The target is a DUF302 domain-containing protein from Hyellaceae, possibly just one domain of it: MNSSLKFFLPILAISLASYGMNLQDNGLVTLASPYSVKETSDRLSAMIDEKSLTLFARIDHSKNAQNADLELNPTELLIFGNPQVGTPLMNCSITTAIDLPQKILVYQDEDRQTQIAYNQPEYLKQRHNIQGCDQVLDKVHTALKGIAEAATK

The starting binder is a 122-residue nanobody: QVQLQESGGGLVQAGGSLRLSCAASGNLSSVVLMGWYRQAPGKEREFVAGIFRDGATLYADSVKGRFTISRDNAKNTVYLQMNSLKPEDTAVYYCAVHMSSDSYDGMLKKYWGQGTQVTVSS

Backbone model:
Amino acid sequence: MNSSLKFFLPILAISLASYGMNLQDNGLVTLASPYSVKETSDRLSAMIDEKSLTLFARIDHSKNAQNADLELNPTELLIFGNPQVGTPLMNCSITTAIDLPQKILVYQDEDRQTQIAYNQPEYLKQRHNIQGCDQVLDKVHTALKGIAEAATK
Amino acid sequence: QVQLQESGGGLVQAGGSLRLSCAASGNLSSVVLMGWYRQAPGKEREFVAGIFRDGATLYADSVKGRFTISRDNAKNTVYLQMNSLKPEDTAVYYCAVHMSSDSYDGMLKKYWGQGTQVTVSS
């Protein structure tokens, strides 16, 4: 019995098993969390405060859905920042203000895996035609990455 | 609700060591992070080290390799072992705890100790 399909081994065990940051086509960075959505959001909140950033809002979308008699997997949004970071970006392109303060989304995906997501700094650069602010964008990148990685250890 | 009592501060020569303790009391069922902050004269308060409920640790870059945070769950006490102390480590050291909340806004509650002075002479 001759099988000509033996050459197709799906290399499915690629990057996602590494628990590393994932770059998405839709402008999001994602990172898996081994914790629940609530615990991940609690840990992120502590890290935001640790970085001397202000947590402006914590929005529990799934609780809001439940209060409206709708269903949504656990989903929370953290909105945070400070003027020392946000103002330089807005001075480079004022329309950036529509995407500020920075946000981190924490959600349970369809496989019930907790995920963190945030806007890529390059997405913001492209969307707002930001010019001449690469140093500021690098600081934003470093802060978001550091907060996300510390909270998911 | 939560009370924090720091101890172990004092005067030490450069290169020396100190161990700070933070005893916590009250309802500790919802701890997220316990840690240490410091404030030198004329400077903003800054993070030093923290420990999550599951034992994962975090350090400011300025103290990595010299300071070690640890916890004794039986005593509800967090320790900061400070080795190879430098004059730049002189500050008031504060214990802090972040507590998970069921409040409508979901914000953590943060509690502070009163602070303990660490002075490192050259």

The site is mostly helical. Target residues Lys38, Glu39, Asp42, Arg43, Asp49 and Glu50 supply charges around the nonpolar Ala46 and Met47, with a strand from Leu55 to Arg58 alongside. The nanobody engages it mainly through CDR2 and CDR3, and numbering runs sequentially along each chain. All structures and outcomes here are computed, not measured.

The first candidate is Phe52Leu, in CDR2. Here's the takeaway: predicted binding deteriorates sharply. The binder's Phe52 rests against the target's Arg43 and Met47, and with the smaller leucine the complex cannot be modelled reliably. The ring may be an important support in this starting design.

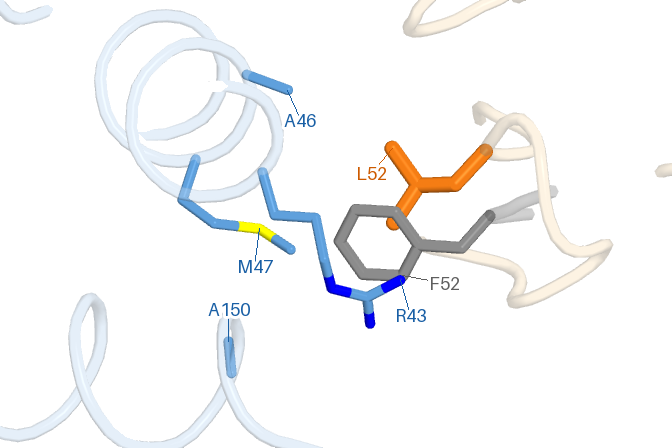
Phe52Leu, with the old side chain in gray, the new one in orange, and target residues Arg43, Ala46, Met47 and Ala150 in blue. The close-ups each come from a single predicted structure, whose polar contacts are dashed; the description keeps to bonds found in a majority of the models.

Applied to this binder, Ala56Val in CDR2 is predicted to be beneficial. Alanine only grazes the target's Arg43, whereas valine settles against Lys153. Its extra methyl groups probably suit the long hydrocarbon stem of that lysine. Val56 joins the running best.

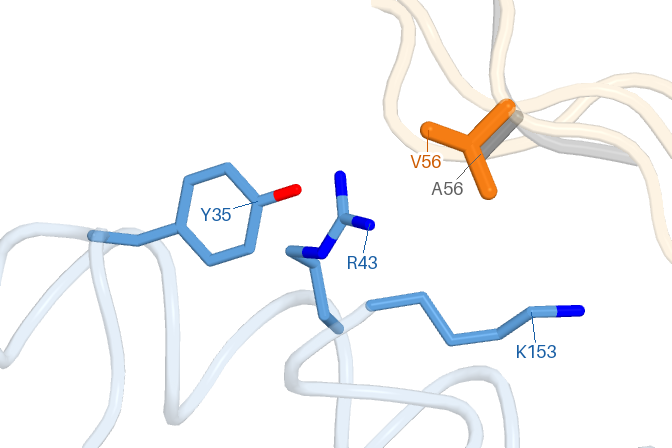
Ala56Val beside target residues Tyr35, Arg43 and Lys153.

With Thr57Glu, the next position along, the binder is expected to hold the target about as firmly. Threonine makes a backbone hydrogen bond to the target's Lys153, while glutamate hardly reaches that residue and forms no salt bridge. The bond appears dispensable, but nothing is gained, so Thr57 stays.

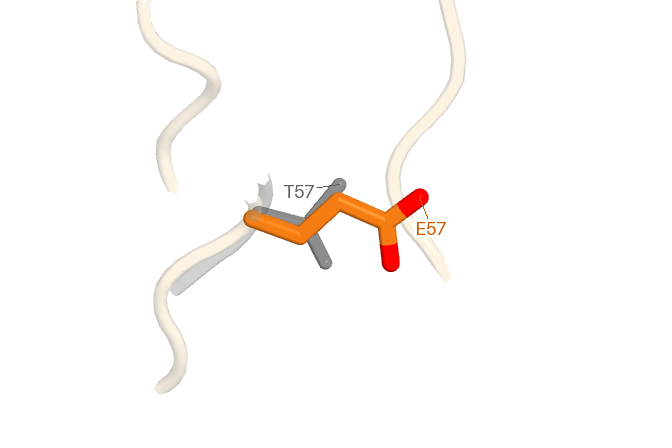
Thr57Glu, with no target residue near enough to draw.

Of the running best and the Leu108Met variant, the better predicted binder is the running best. Leu108, in CDR3, lies against the target's Asp42, Ser45 and Ala46. Methionine keeps the first two contacts but loses Ala46, suggesting that its flexible, unbranched chain fits this stretch of helix less snugly.

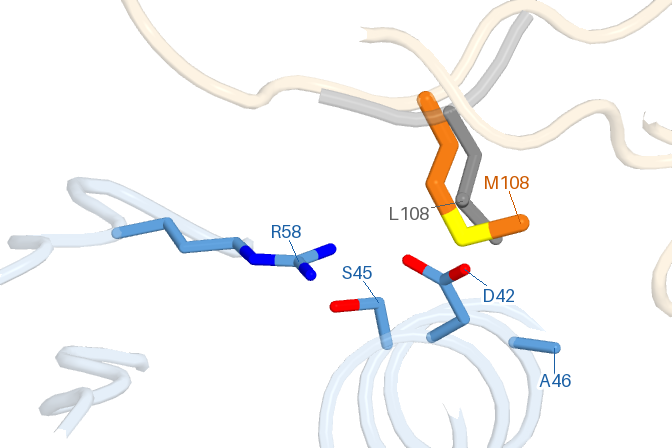
Leu108Met among target residues Asp42, Ser45, Ala46 and Arg58.

For Ser101Thr in CDR3, the takeaway is that computed binding holds steady. Serine's backbone hydrogen bond to the target's Lys38 gives way to a glancing contact, apparently at little cost. The running best keeps serine.

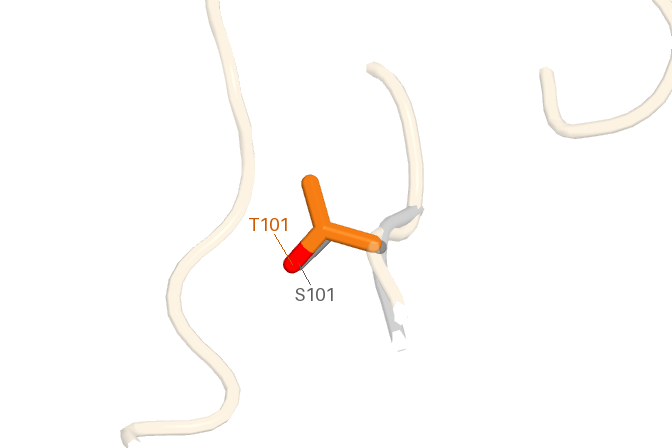
Ser101Thr, with no target residue within drawing range.

Leu58Asp, in CDR2, is predicted to benefit binding. Leucine contacts the target's Met47 and Ala150. Aspartate gives those up and forms a salt bridge with Lys51, although it also sits near the like-charged Glu50. Meanwhile, the binder's Leu33 picks up Met47. The new charge pair and this repacking may together outweigh the repulsion, and Asp58 is carried forward.

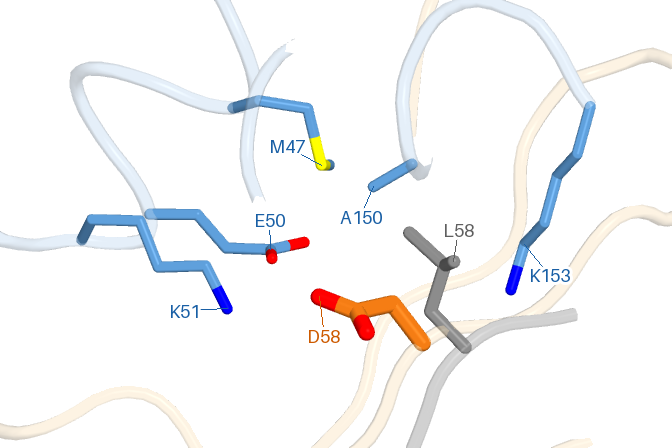
Leu58Asp with target residues Met47, Glu50, Lys51, Ala150 and Lys153.

With Gly50Tyr in CDR2, the modelled grip on the target is about the same. Glycine just brushes the target's Glu50, while tyrosine reaches Met47. The binder's Tyr37 and His98 gain contacts with Glu50, including a hydrogen bond from Tyr37. In exchange, binder residues Leu33, Phe47 and Thr57 lose their links to Met47, Glu50 and Lys153, respectively. Gains and losses seem to cancel, and Gly50 remains.

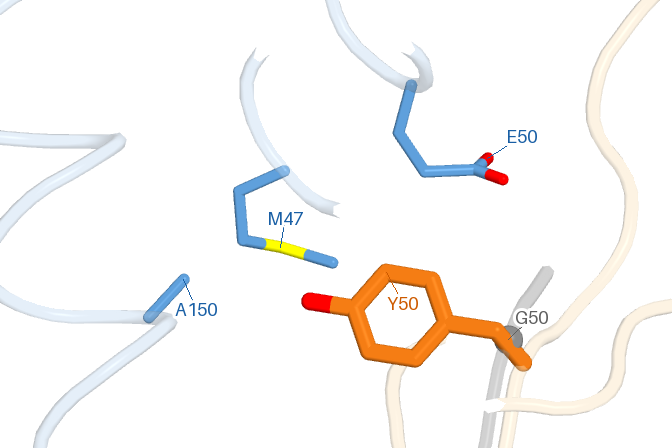
Gly50Tyr near target residues Met47, Glu50 and Ala150.

Between the running best and a candidate carrying Asp105Gly and Lys110Leu, both in CDR3, the prediction favors the running best. Position 105 only skims the target's Arg58 either way. Lys110, however, lies against the target's Asp49 and forms a salt bridge that leucine cannot make. The binder's Met107 also loses contact with Ala57. The missing bridge is a plausible cause, though the two substitutions cannot be separated.

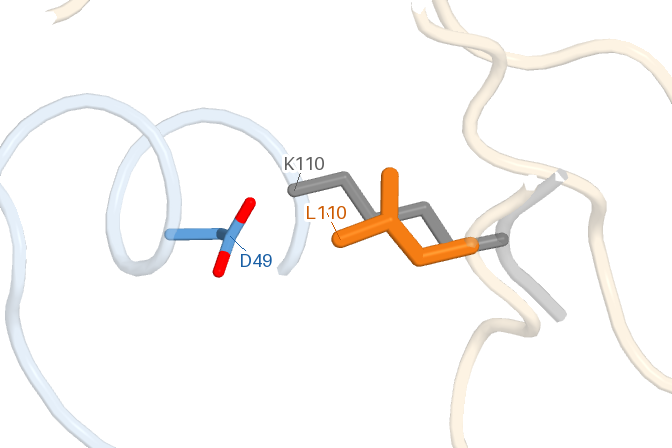
Lys110Leu next to the target's Asp49.

Here's the takeaway for Phe52Trp: predicted binding falls steeply. Tryptophan keeps phenylalanine's contacts with the target's Arg43 and Met47 and adds Ala46, while the binder's Tyr37 gains a hydrogen bond to Asp49. But the binder's Leu33 loses Met47, and Val56 and Thr57 both let go of Lys153. The larger ring may displace its neighbors, so Phe52 stays.

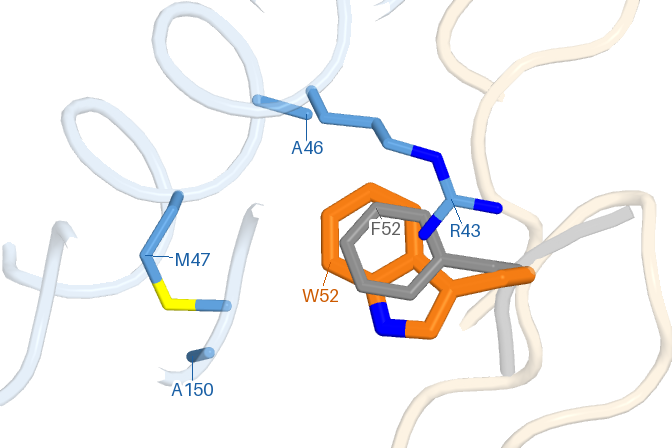
Phe52Trp among target residues Arg43, Ala46, Met47 and Ala150.

Applied together, His98Phe and Tyr104Pro in CDR3 are predicted to be beneficial. Phenylalanine preserves histidine's packing against the target's Ala46 and Asp49 but cannot hydrogen-bond to Asp49, a role the binder's Tyr37 takes up. Tyr104 had only a faint contact with the target's Lys63, and proline has no lasting one. The binder's Leu33 loses Met47, and Lys110 no longer lies snugly against Asp49, though their salt bridge survives. A more nonpolar ring over Ala46 could help, as could a stiffer loop, but neither substitution is tested alone. Both enter the running best.

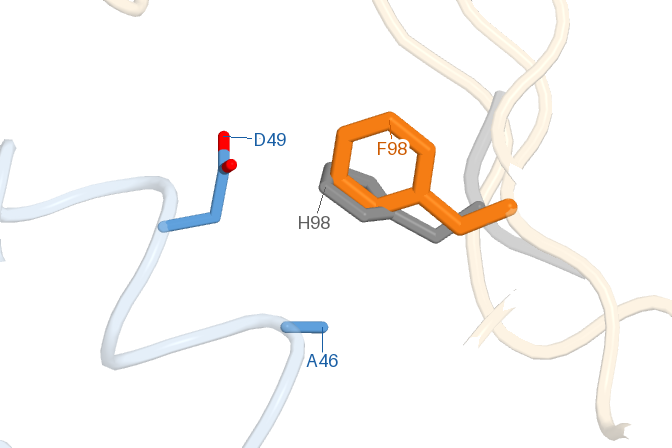
His98Phe against target residues Ala46 and Asp49.

With Leu33Arg in CDR1 and Phe52Ala in CDR2, the binder is expected to hold the target far less firmly. Arginine keeps leucine's contact with the target's Ala46, extends to Met47 and forms a salt bridge with Glu50. Alanine loses the ring's hold on Arg43 and Met47, and the binder's Arg53 loses its salt bridge to Glu39. The gap at position 52 may matter more than the new bridge, though arginine could share the blame. Neither is kept.

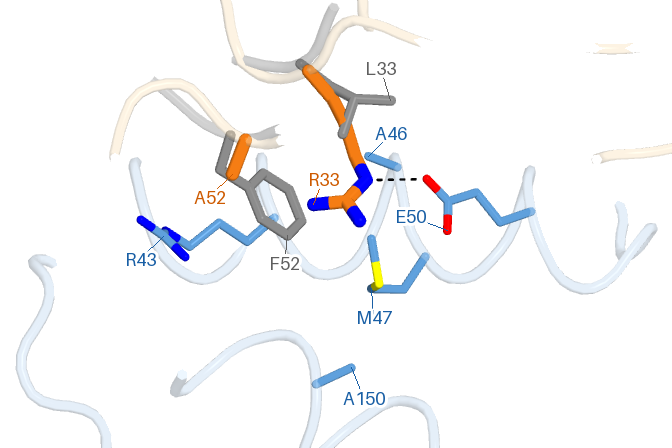
Leu33Arg and Phe52Ala with target residues Arg43, Ala46, Met47, Glu50 and Ala150.

Of the running best and the Leu108Ile variant, the running best is the stronger binder in the model. Both side chains touch the target's Asp42, Ser45 and Ala46, so the contacts do not explain the difference. With methionine also falling short, leucine's particular shape seems to matter.

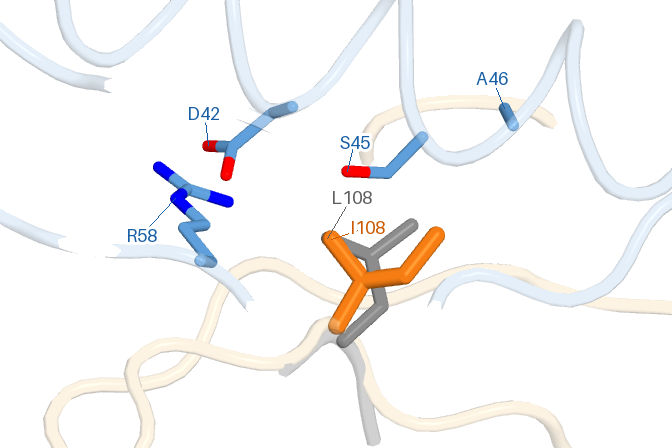
Leu108Ile beside target residues Asp42, Ser45, Ala46 and Arg58.

The takeaway for Phe52Glu is that computed binding deteriorates greatly. Glutamate forms a salt bridge with the target's Arg43 but gives up the ring's packing against both Arg43 and Met47. A charge is probably a poor replacement for nonpolar cover beside a methionine, and Phe52 is retained.

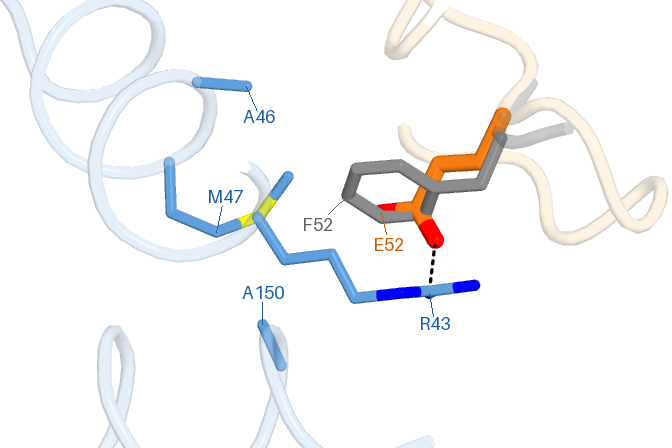
Phe52Glu near target residues Arg43, Ala46, Met47 and Ala150.

Asp54Tyr with Asp58Ile, both in CDR2, is predicted to be highly detrimental. Asp54 hydrogen-bonds to the target's Tyr35 and forms a salt bridge with Arg43. Asp58 sits near Glu50, its earlier bridge to Lys51 no longer evident. The variant yields no trustworthy arrangement with the target, so its contacts are unknown. Losing the charge paired with Arg43 is one possible cause, but either substitution could contribute. Both aspartates stay.

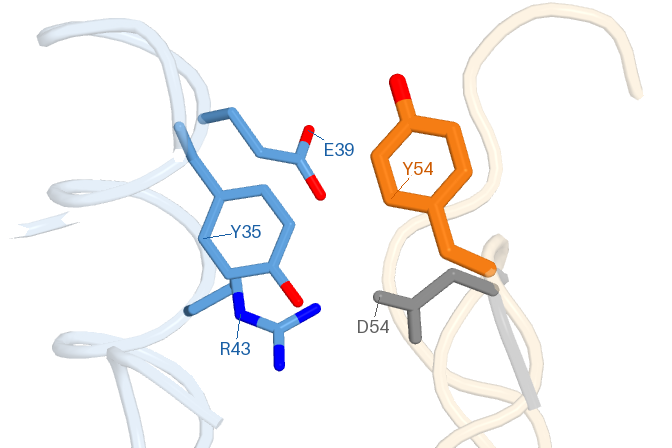
Asp54Tyr with target residues Tyr35, Glu39 and Arg43.

With Ser101Tyr and Asp105Phe in CDR3, the modelled hold on the target is much weaker. Tyrosine loses serine's backbone hydrogen bond to the target's Lys38 and finds no stable partner, while position 105 remains at the fringe of Arg58. Threonine lost the same bond harmlessly, so that alone is an unconvincing explanation. Two bulky rings may instead disturb the loop, and the pair is dropped.

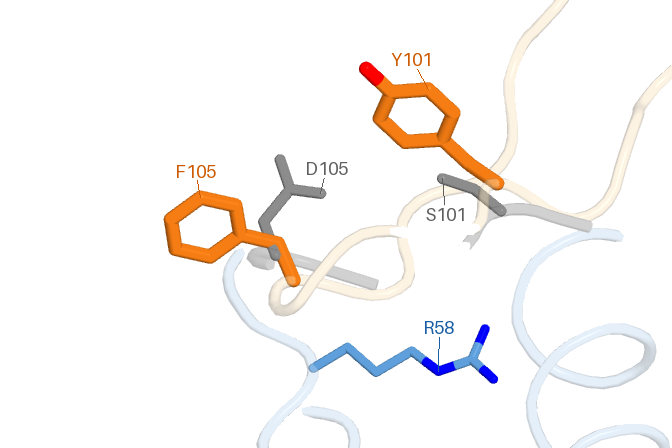
Ser101Tyr and Asp105Phe, with the target's Arg58.

Phe52Leu now returns on the updated design. Of the running best and this variant, neither is clearly the better predicted binder. Leucine keeps the contact with the target's Met47 and loses Arg43. The same substitution was very costly at the start, so the changes adopted since may have made the interface less dependent on the ring. With no gain on offer, Phe52 stays.

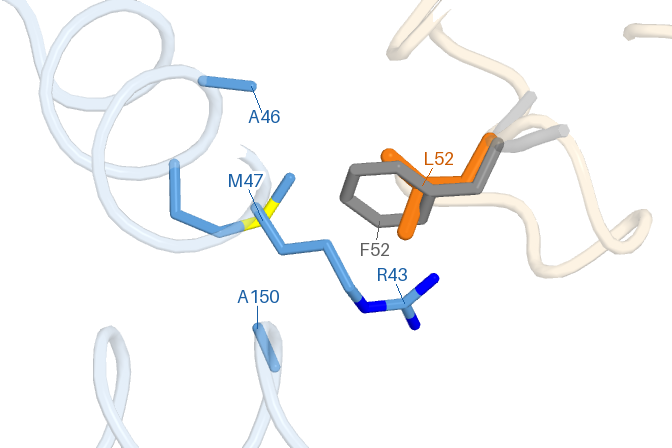
Phe52Leu in the updated design, beside target residues Arg43, Ala46, Met47 and Ala150.

Here's the takeaway for Ser100Ile and Asp102Glu in CDR3: predicted binding drops sharply. Ser100 hydrogen-bonds to the target's Asp42, while Asp102 is only loosely in touch with Lys38. The model cannot place this variant with any certainty. Replacing a small hydroxyl-bearing residue with a bulky nonpolar one beside Asp42 is a likely problem, though the glutamate's share is unknown. Neither is adopted.

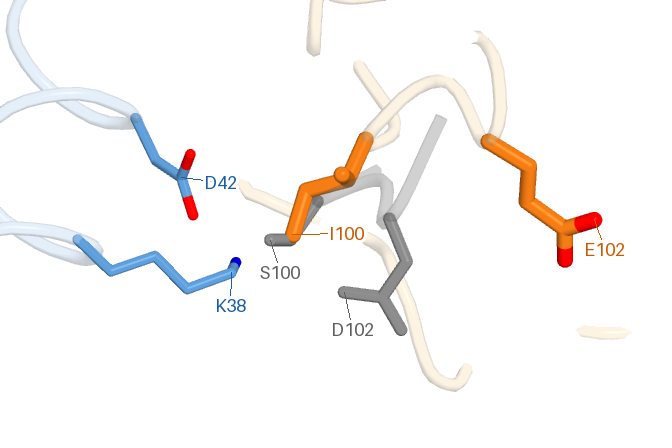
Ser100Ile and Asp102Glu near target residues Lys38 and Asp42.

The best design overall carries Ala56Val, Leu58Asp, His98Phe and Tyr104Pro. It is predicted to bind far better than the start, with a confidently modelled interface: QVQLQESGGGLVQAGGSLRLSCAASGNLSSVVLMGWYRQAPGKEREFVAGIFRDGVTDYADSVKGRFTISRDNAKNTVYLQMNSLKPEDTAVYYCAVFMSSDSPDGMLKKYWGQGTQVTVSS

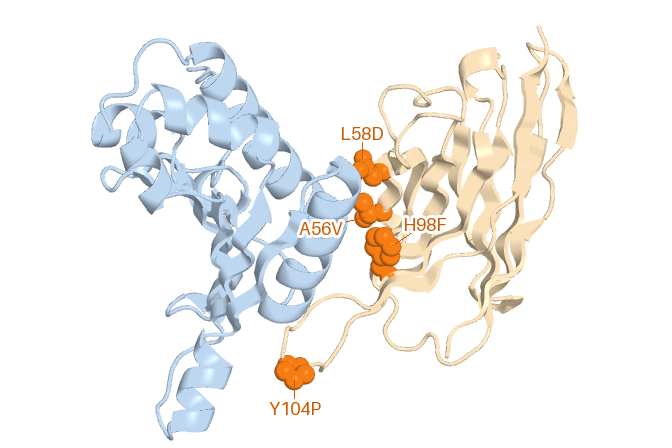
The final complex, with the target in pale blue, the binder in pale orange and side chains that differ from the start as orange spheres.

The predictions favor a well-fitted nonpolar center over the target's Ala46 and Met47, formed by the binder's Leu33, Phe52, Phe98 and Leu108. Position 52 does best with phenylalanine, tolerating leucine only in the improved design, and position 108 prefers leucine to methionine or isoleucine. At the edge, valine at 56 suits the target's Lys153, and aspartate beats leucine at 58.

Around that center, the favored design matches the target's charges with polar partners: binder Arg53 with Glu39, Asp54 with Arg43 and Tyr35, Ser100 with Asp42, and Lys110 and Tyr37 with Asp49. Its Gly106 and Met107 engage the target's strand. The evidence for individual polar contacts is less direct, since those that were substituted away came in paired changes, as did Phe98 and Pro104.

The predictions argue against an oversized or charged residue at 52, against combinations that replace Asp54, Ser100 or Lys110 with uncharged, bulkier or greasier side chains, and against adding rings at both 101 and 105. On this target, an extra contact or salt bridge is not expected to pay off if it costs the packing around Met47.